# A nanobody against a Nocardia DUF397 protein

The target is a DUF397 domain-containing protein from Nocardia, and the binder is a nanobody of 120 residues.

Target sequence: MATTARRQGPDSGWFTSSFSNNGNQCVEVRITDEQVYVRDSKFQATPETPHPTIAVPTTLWTTFLHCLLLGSPHPTVSAHVTPDGSATLRHAGTTLEFTAEEWTAFVAGVRENEFAVVG

Starting nanobody: EVQLVESGGGLVQPGGSLTLSCAASGSLFSLFIVAWYRQAPGKKRELVAGIDNGGQPFYMDSVKGRFTISRDNAKNSVYLQMNSLRAEDTAVYYCAAVSPKAYQNSVDYWGQGTLVTVSS

Predicted starting complex, target first:
């Protein structure tokens, strides 16, 4: 039985893992034809401080997700996971830090194919 | 328990081709992500290509367009077709398997490796 990622509002295109318990503390993902975007839902964006966002080409995202499940480093999309389960995600000079709860829920969603690029 | 046995390695000239096979014992092989890693002398083992339990292949950039992975679940086997081989492809190639439902984010099973040498 597959699970379905949780939408973050009807028109935003951002969604989170169905395993997230708190919509304000999540790994948020937005998938387009060419790029996958990742951001931290707990960040408070303003016009002067826009929302930090990692942008990953869809082909790299797919291999990154497989690398994550294999426990293998991806050559250009870096996820450093500490022993307590928190994670630092970095690509192309942008770094996001996620708590253990946020990252664990994200990985659970990855295992259930909630963040896969379709077609 | 799953045991993985690689075969098909050997000596080949640059530009040549080889097919590697990974044969698995045990049930439920169709549920695993299967990947090929390689390790050249003095280097870290690196992911090369894989195929998930839904049959979707994925390739690292160094081999994309030259290598093709496939699986035959009836034979509990995964194949890596290696074309346009280069000297830098010389390595011991390892088959690896992981269940995507496993909670540990690491390879569950490794084969013993098969040597590929690309040399003129």
């Amino acid at each position: 039985m597959a699970t379905t990622a949780r939408r973050q509002g009807p028109d935003s295109g951002w969604f989170t893992s169905s395993f997230s318990n708190n919509g304000n503390q999540c790994v948020e993902v937005r998938i387009t034809d060419e790029q996958v975007y990742v951001r931290d839902s707990k960040f408070q964006a303003t016009p002067e401080t826009p929302h930090p966002t990692i942008a990953v080409p869809t082909t790299l995202w797919t291999t990154f997700l497989h690398c994550l499940l294999l426990g293998s480093p991806h050559p250009t999309v870096s996820a450093h996971v500490t022993p307590d389960g928190s994670a630092t995600l970095r690509h192309a000079g942008t770094t996001l830090e996620f708590t253990a709860e946020e990252w664990t829920a994200f990985v659970a969603g990855v295992r259930e194919n909630e963040f896969a690029v379709v077609g | 328990e799953v045991q993985l046995v690689e075969s098909g390695g050997g000596l080949v000239q640059p530009g040549g081709s080889l097919t590697l096979s990974c044969a698995a014992s045990g049930s439920l092989f169709s549920l695993f992500i299967v990947a090929w890693y390689r390790q050249a002398p003095g280097k870290k083992r690196e992911l090369v290509a894989g195929i998930d339990n839904g049959g979707q292949p994925f390739y690292m950039d160094s081999v994309k367009g030259r290598f093709t992975i496939s699986r035959d679940n009836a034979k509990n086997s995964v194949y890596l077709q290696m074309n346009s081989l280069r000297a830098e492809d010389t390595a011991v190639y390892y088959c690896a398997a992981v269940s995507p439902k496993a909670y540990q984010n690491s390879v569950d099973y490794w084969g013993q490796g098969t040597l590929v040498t690309v040399s003129s």

The site is largely helical. One stretch of the target presents His66, Leu69 and Leu70 before running into a loop at Gly71 and Ser72, while another supplies Val107, Arg111, Glu112 and the adjoining Asn113. All structures and binding outcomes here are computed, and none is measured.

Numbering is sequential along each chain and follows no antibody scheme. Each candidate is made by editing the reference, the best nanobody so far, and is compared with it.

## Tryptophan in place of Ser106

My guess is that tryptophan in place of Ser106 weakens binding. This CDR3 serine only grazes target Leu69, Leu70 and Gly71, and the much larger indole merely brushes the last two. Binder Gln104 gains a backbone hydrogen bond to target Arg111, so the contacts leave the decline unexplained.

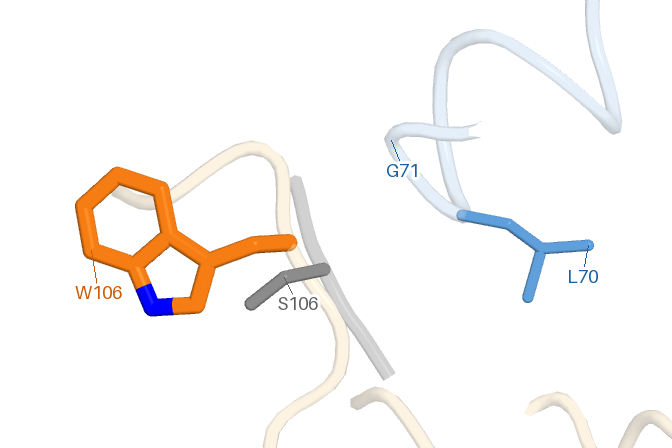
Tryptophan in place of Ser106 near target Leu70 and Gly71, with the old side chain gray, the new one orange and target residues blue. These views use one predicted model apiece and draw its polar contacts as dashes; the text follows the consensus of the predictions, so the two can differ.

## Methionine in place of Tyr103, glutamate in place of Asn105

With these CDR3 edits, the binder is expected to hold the target much as before. Position 103 stays at the fringe of target Arg111. Glu105 turns a hydrogen bond with that arginine into a salt bridge and rests against target Val107, but the cost of desolvating a charge may cancel the benefit.

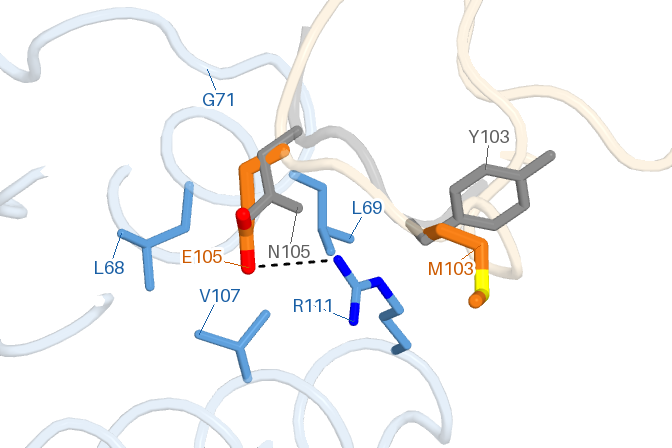
Met103 and Glu105 with target Leu69, Val107 and Arg111.

## Glutamine in place of Asn105

Once glutamine stands in place of Asn105, the binder is predicted to bind about as before. The longer amide gives up the hydrogen bond to target Arg111 and lies against target Val107, apparently an even trade.

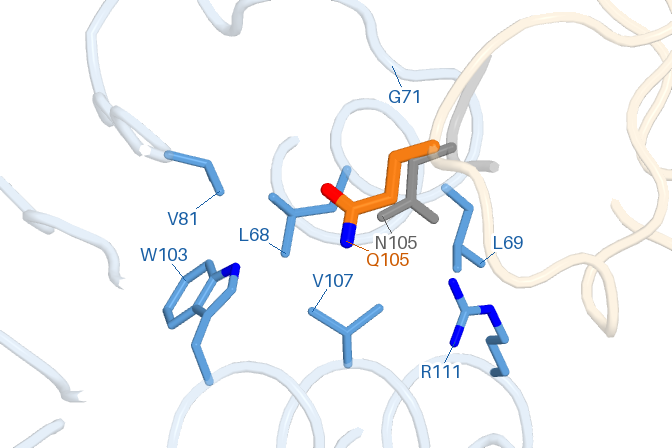
Glutamine in place of Asn105, with target Val107 and Arg111.

## Leucine in place of Pro100, valine in place of Asn105

Predicted engagement of the target by this double CDR3 variant wanes. In the reference, the Pro100 backbone and Asn105 both hydrogen-bond to target Arg111. Valine has no polar side chain to offer, but the candidate cannot be placed reliably, and neither edit can be blamed alone.

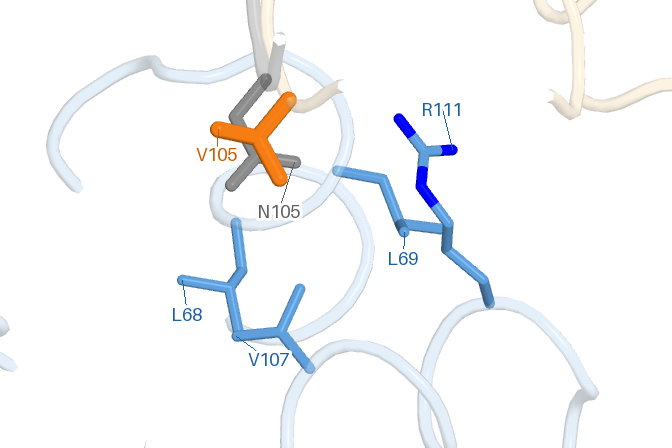
Valine in place of Asn105, with target Leu69, Val107 and Arg111.

## Tyrosine in place of Gly54, leucine in place of Pro100

My prediction is that these edits together strengthen binding. Gly54 in CDR2 has no lasting contact, whereas tyrosine reaches target Asn113. Leu100 exchanges proline's backbone hydrogen bond to target Arg111 for nonpolar contact with target Leu69. The added packing may outweigh the loss of a salt bridge between binder Lys101 and target Glu112. This candidate replaces the starting design as the reference.

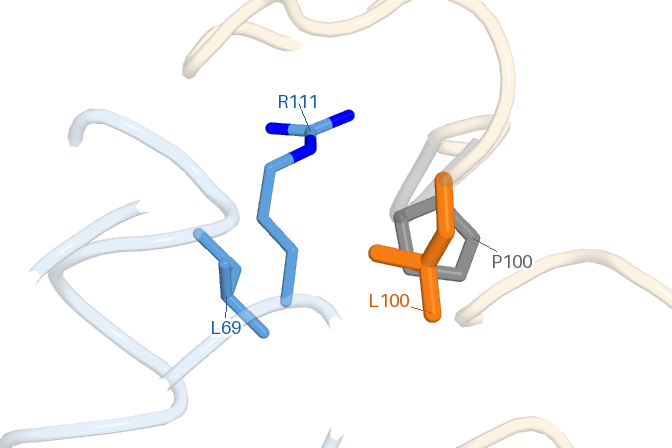
Leucine in place of Pro100, with target Leu69 and Arg111.

## Asparagine in place of Asp52, glutamine in place of Phe58

With these two amides in CDR2, the binder is expected to bind far less avidly. Asp52 hydrogen-bonds to target His66, and Phe58 lies against both that histidine and target Leu70. No dependable complex emerges, perhaps because the histidine loses a charged partner and an aromatic neighbor at once.

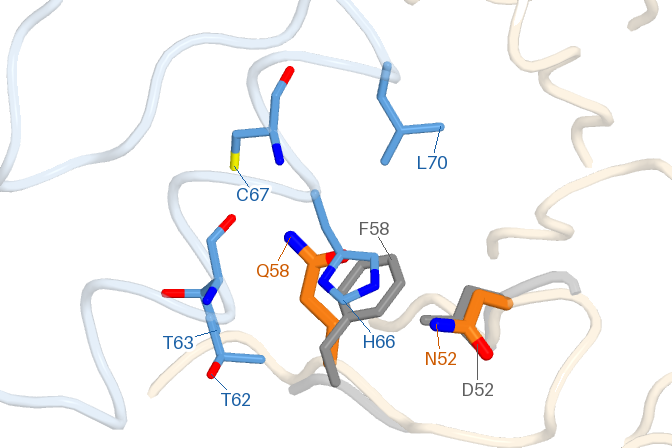
Asn52 and Gln58 laid onto the reference pose, with target His66 and Leu70.

## Phenylalanine in place of both Ile33 and Asp52

Once both phenylalanines are present, the binder is predicted to bind much more loosely. Ile33 in CDR1 ordinarily touches target Leu69, while Asp52 bonds to target His66. The rings may crowd the helix, and neither supplies a carboxylate, though the candidate's orientation is too uncertain to show the cause.

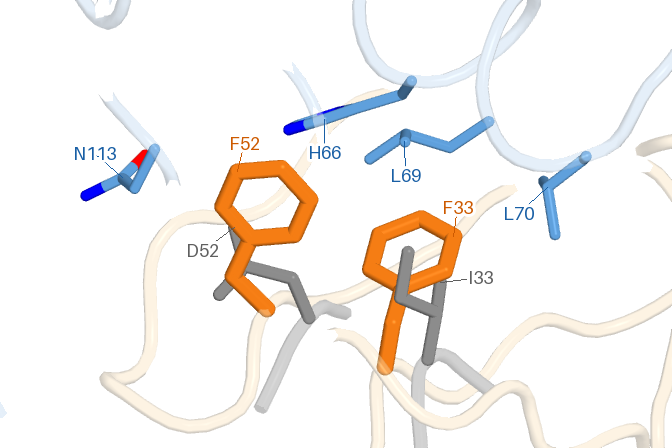
Phe33 and Phe52 with target His66, Leu69, Leu70 and Asn113.

## Aspartate in place of Phe58

Computed engagement by the Asp58 variant falls sharply, and no trustworthy arrangement is found. This single edit removes the ring that covers target His66 and Leu70. A short, charged side chain is presumably a poor substitute beside a leucine.

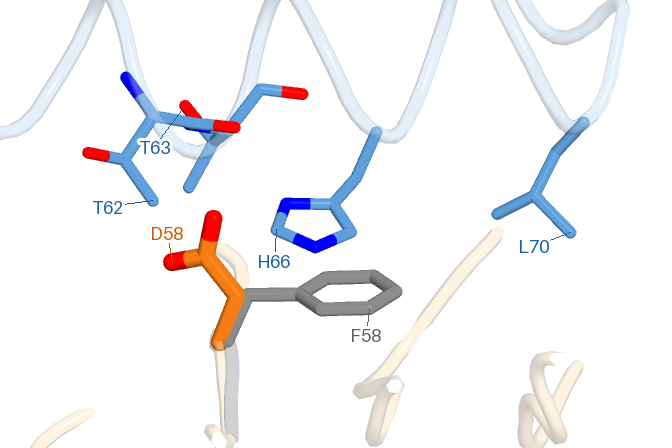
Aspartate in place of Phe58, laid onto the reference pose near target His66 and Leu70.

## Histidine in place of Ala35, tyrosine in place of Asn105

I expect this pair to weaken binding greatly. The small Ala35 of CDR1 meets target Leu70, while Asn105 hydrogen-bonds to target Arg111 and, backbone to backbone, to target Gly71. Larger residues may not fit, but the candidate has no settled position in which to check this.

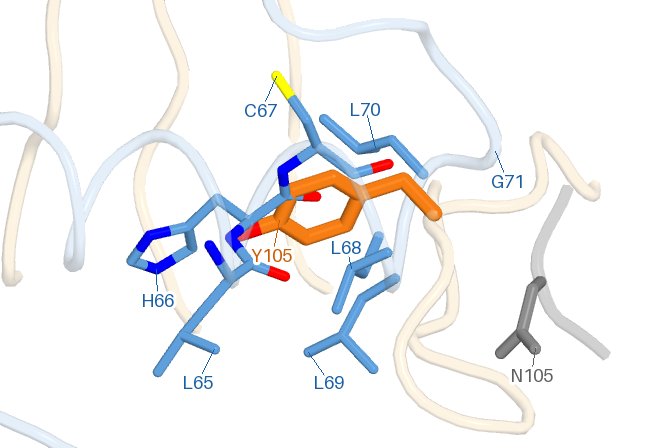
Tyrosine in place of Asn105, laid onto the reference pose near target Leu69, Leu70 and Gly71.

## Threonine in place of Tyr54, glutamine in place of Tyr103

With both tyrosines replaced, the modelled binder may well bind as before. Close contacts with target Asn113 and Arg111, respectively, become glancing ones, and binder Leu100 leaves target Leu69. Neither ring appears essential, but the reference keeps both.

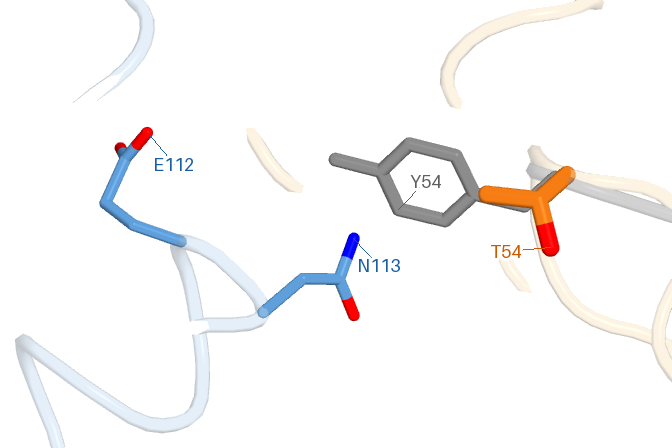
Threonine in place of Tyr54, with target Glu112 and Asn113.

## Threonine in place of Asp52

Once threonine stands in place of Asp52, predicted binding is far looser. Threonine still touches target His66 but no longer hydrogen-bonds to it. Elsewhere, binder Phe58 gains contact with target Thr63, and binder Leu100 loses target Leu69. The likely lesson is that the histidine needs a well-placed polar partner, and that proximity alone is insufficient.

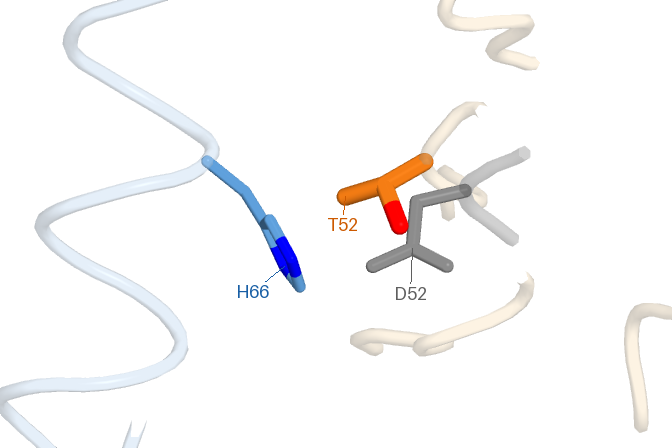
Threonine in place of Asp52, with target His66.

## Tryptophan in place of Ala35, arginine in place of Asn105

Modelled engagement by this variant drops steeply, leaving no credible bound geometry. Tryptophan probably overfills the space where alanine meets target Leu70. Arginine would also put a positive charge near target Arg111, asparagine's former partner. Either could be responsible.

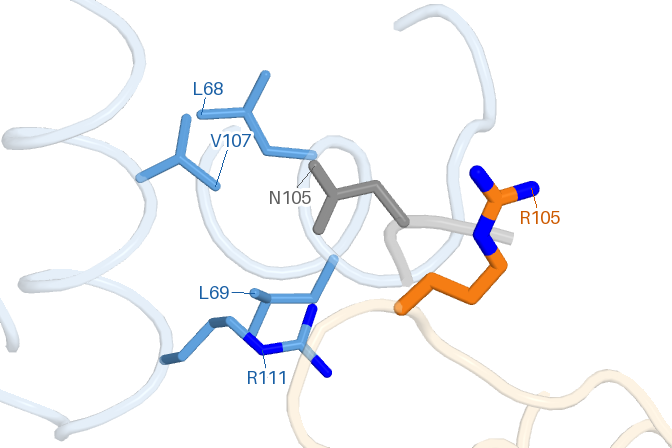
Arginine in place of Asn105, laid onto the reference pose near target Val107 and Arg111.

## Isoleucine in place of Phe29, leucine in place of Ile33

My prediction is that these CDR1 edits strengthen binding. Position 29 makes no persistent contact in either form. Leu33 touches target Leu69 and Leu70, where the reference's isoleucine reaches only Leu69, although binder Asn105 loses its hydrogen bond to target Arg111. A better fit to the leucine pair is plausible, but the edits are not tested separately. Both enter the reference.

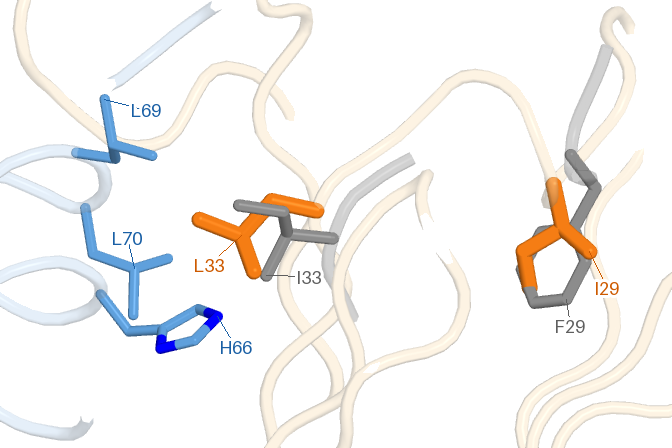
Ile29 and Leu33 with target His66, Leu69 and Leu70.

## Lysine in place of Gln104

With lysine in place of Gln104, the binder is expected to bind much as it did. Neither residue holds a contact with the target from this CDR3 position, so the added charge seems to find no partner. Glutamine stays.

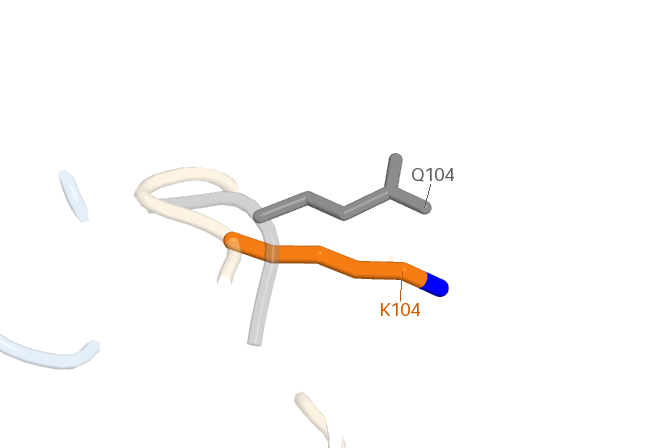
Lysine in place of Gln104, with no target residue near enough to draw.

## Tyrosine in place of Leu33, arginine in place of Asp52

Once these edits are made, the binder is computed to bind far more loosely. Tyr33 keeps contact with target Leu69 and Leu70 and takes over hydrogen bonding to target His66, while Arg52 bonds instead to the backbone of target Arg111. Binder Asn105 regains that arginine, and binder Tyr54 loses target Asn113. The new bonds apparently cannot compensate for added bulk or reversed charge.

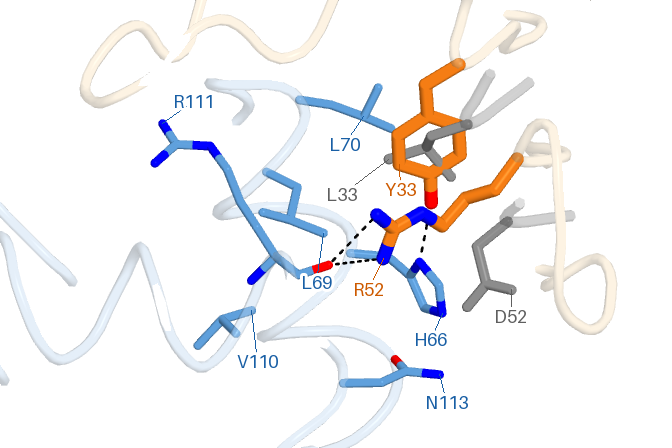
Tyr33 and Arg52 with target His66, Leu69, Leu70 and Arg111.

## Tyrosine in place of Phe58, isoleucine in place of Leu100

Predicted engagement by this variant wanes severely. In the reference, Phe58 adjoins target His66 and Leu70, and Leu100 adjoins target Leu69. An extra hydroxyl or a shifted branch could disturb close packing, but without a reliable complex the cause remains open.

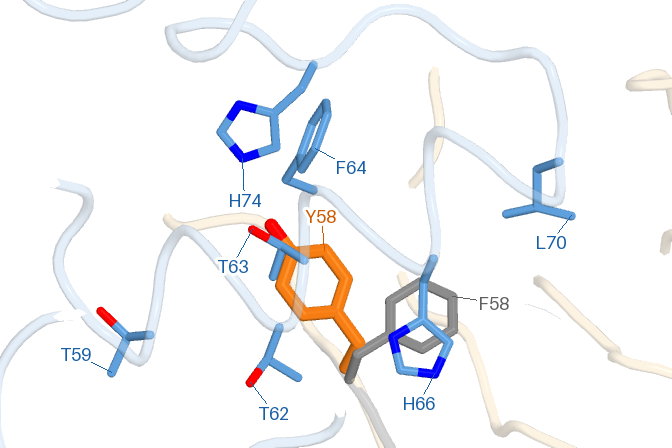
Tyrosine in place of Phe58, laid onto the reference pose near target Thr63, His66 and Leu70.

## Methionine in place of Ala35

I expect methionine in place of Ala35 to weaken binding greatly. Alanine's methyl group sits against target Leu70, and the longer chain yields no convincing placement. Because methionine is also nonpolar and is the only edit, size is the likeliest difficulty.

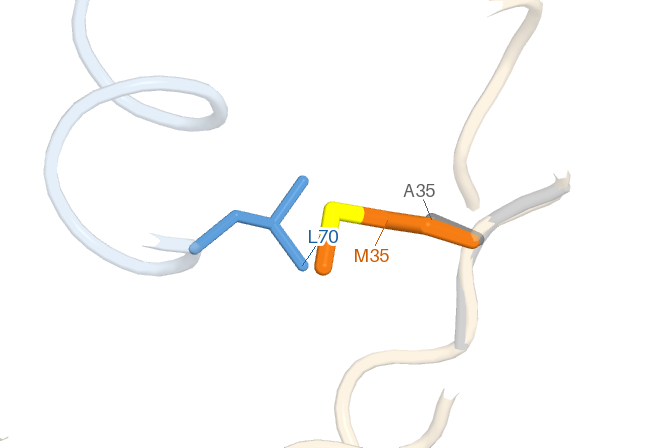
Methionine in place of Ala35, laid onto the reference pose beside target Leu70.

## Glutamate in place of Val98

With glutamate in place of Val98, the binder is predicted to bind more avidly. This CDR3 valine rests on target Leu70, whereas glutamate only skims Leu69 and Leu70. Binder Phe58 also loses Leu70, but binder Asn105 gains contact with target Leu69 and recovers its hydrogen bond to target Arg111. Glutamate's own contacts do not explain the gain, which may come from a resettling of the loop. The edit joins the reference.

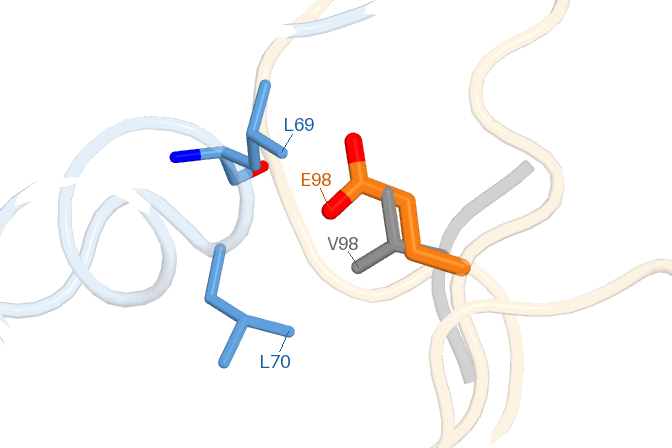
Glutamate in place of Val98, with target Leu69 and Leu70.

## Threonine in place of Phe58, valine in place of Asn105

Once both edits are introduced, modelled binding is far looser. Thr58 keeps contact with target His66, adds a hydrogen bond to it and touches target Thr62 and Thr63. Val105 retains target Leu69 and the backbone bond to Gly71 but loses the bond to Arg111. Binder Met60 parts from target Thr63, and binder Leu100 from target Leu69 and Arg111, so scattered losses may outweigh the local gains.

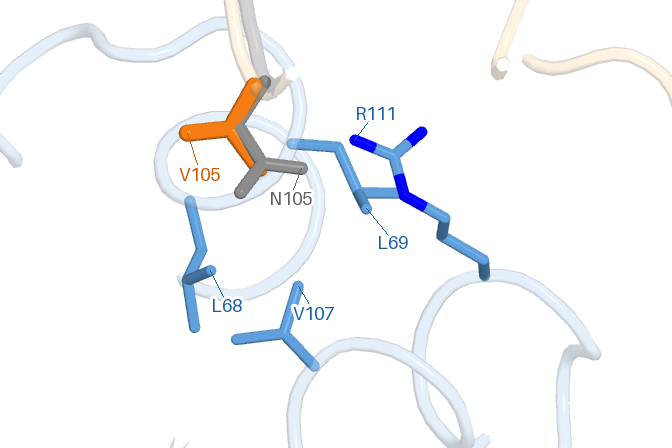
Valine in place of Asn105, with target Leu68, Leu69, Val107 and Arg111.

## What the target asks of a binder

The best design is the candidate that introduces Glu98, which also carries Ile29, Leu33, Tyr54 and Leu100. It is predicted to bind far better than the start, with a confidently modelled interface.

Final nanobody: EVQLVESGGGLVQPGGSLTLSCAASGSLISLFLVAWYRQAPGKKRELVAGIDNYGQPFYMDSVKGRFTISRDNAKNSVYLQMNSLRAEDTAVYYCAAESLKAYQNSVDYWGQGTLVTVSS

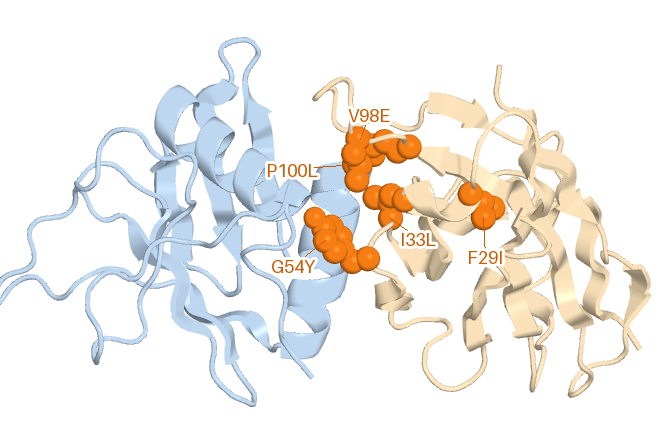
The final complex, with the target pale blue, the binder pale orange and side chains that differ from the start as orange spheres.

The predictions favor a closely fitted nonpolar surface over target Leu69 and Leu70, built from binder Leu33, Leu100, framework Leu47 and a small Ala35. At target His66 they favor binder Asp52 as hydrogen-bond partner, with Phe58 alongside. Around this center, binder Asn105 bonds to target Gly71 and Arg111, binder Tyr37 bonds to target Ser72, and binder Met60 lies against target Thr63, Cys67 and Pro75. Glutamate is preferred to valine at binder position 98, perhaps indirectly, while positions 54, 103 and 104 tolerate the alternatives tried.

The predictions disfavor enlarging binder Ala35 or replacing Asp52 or Phe58, since every candidate that does so, alone or with another edit, fares far worse. Tryptophan at binder position 106 is also disfavored, and valine at 105 appears only in losing pairs.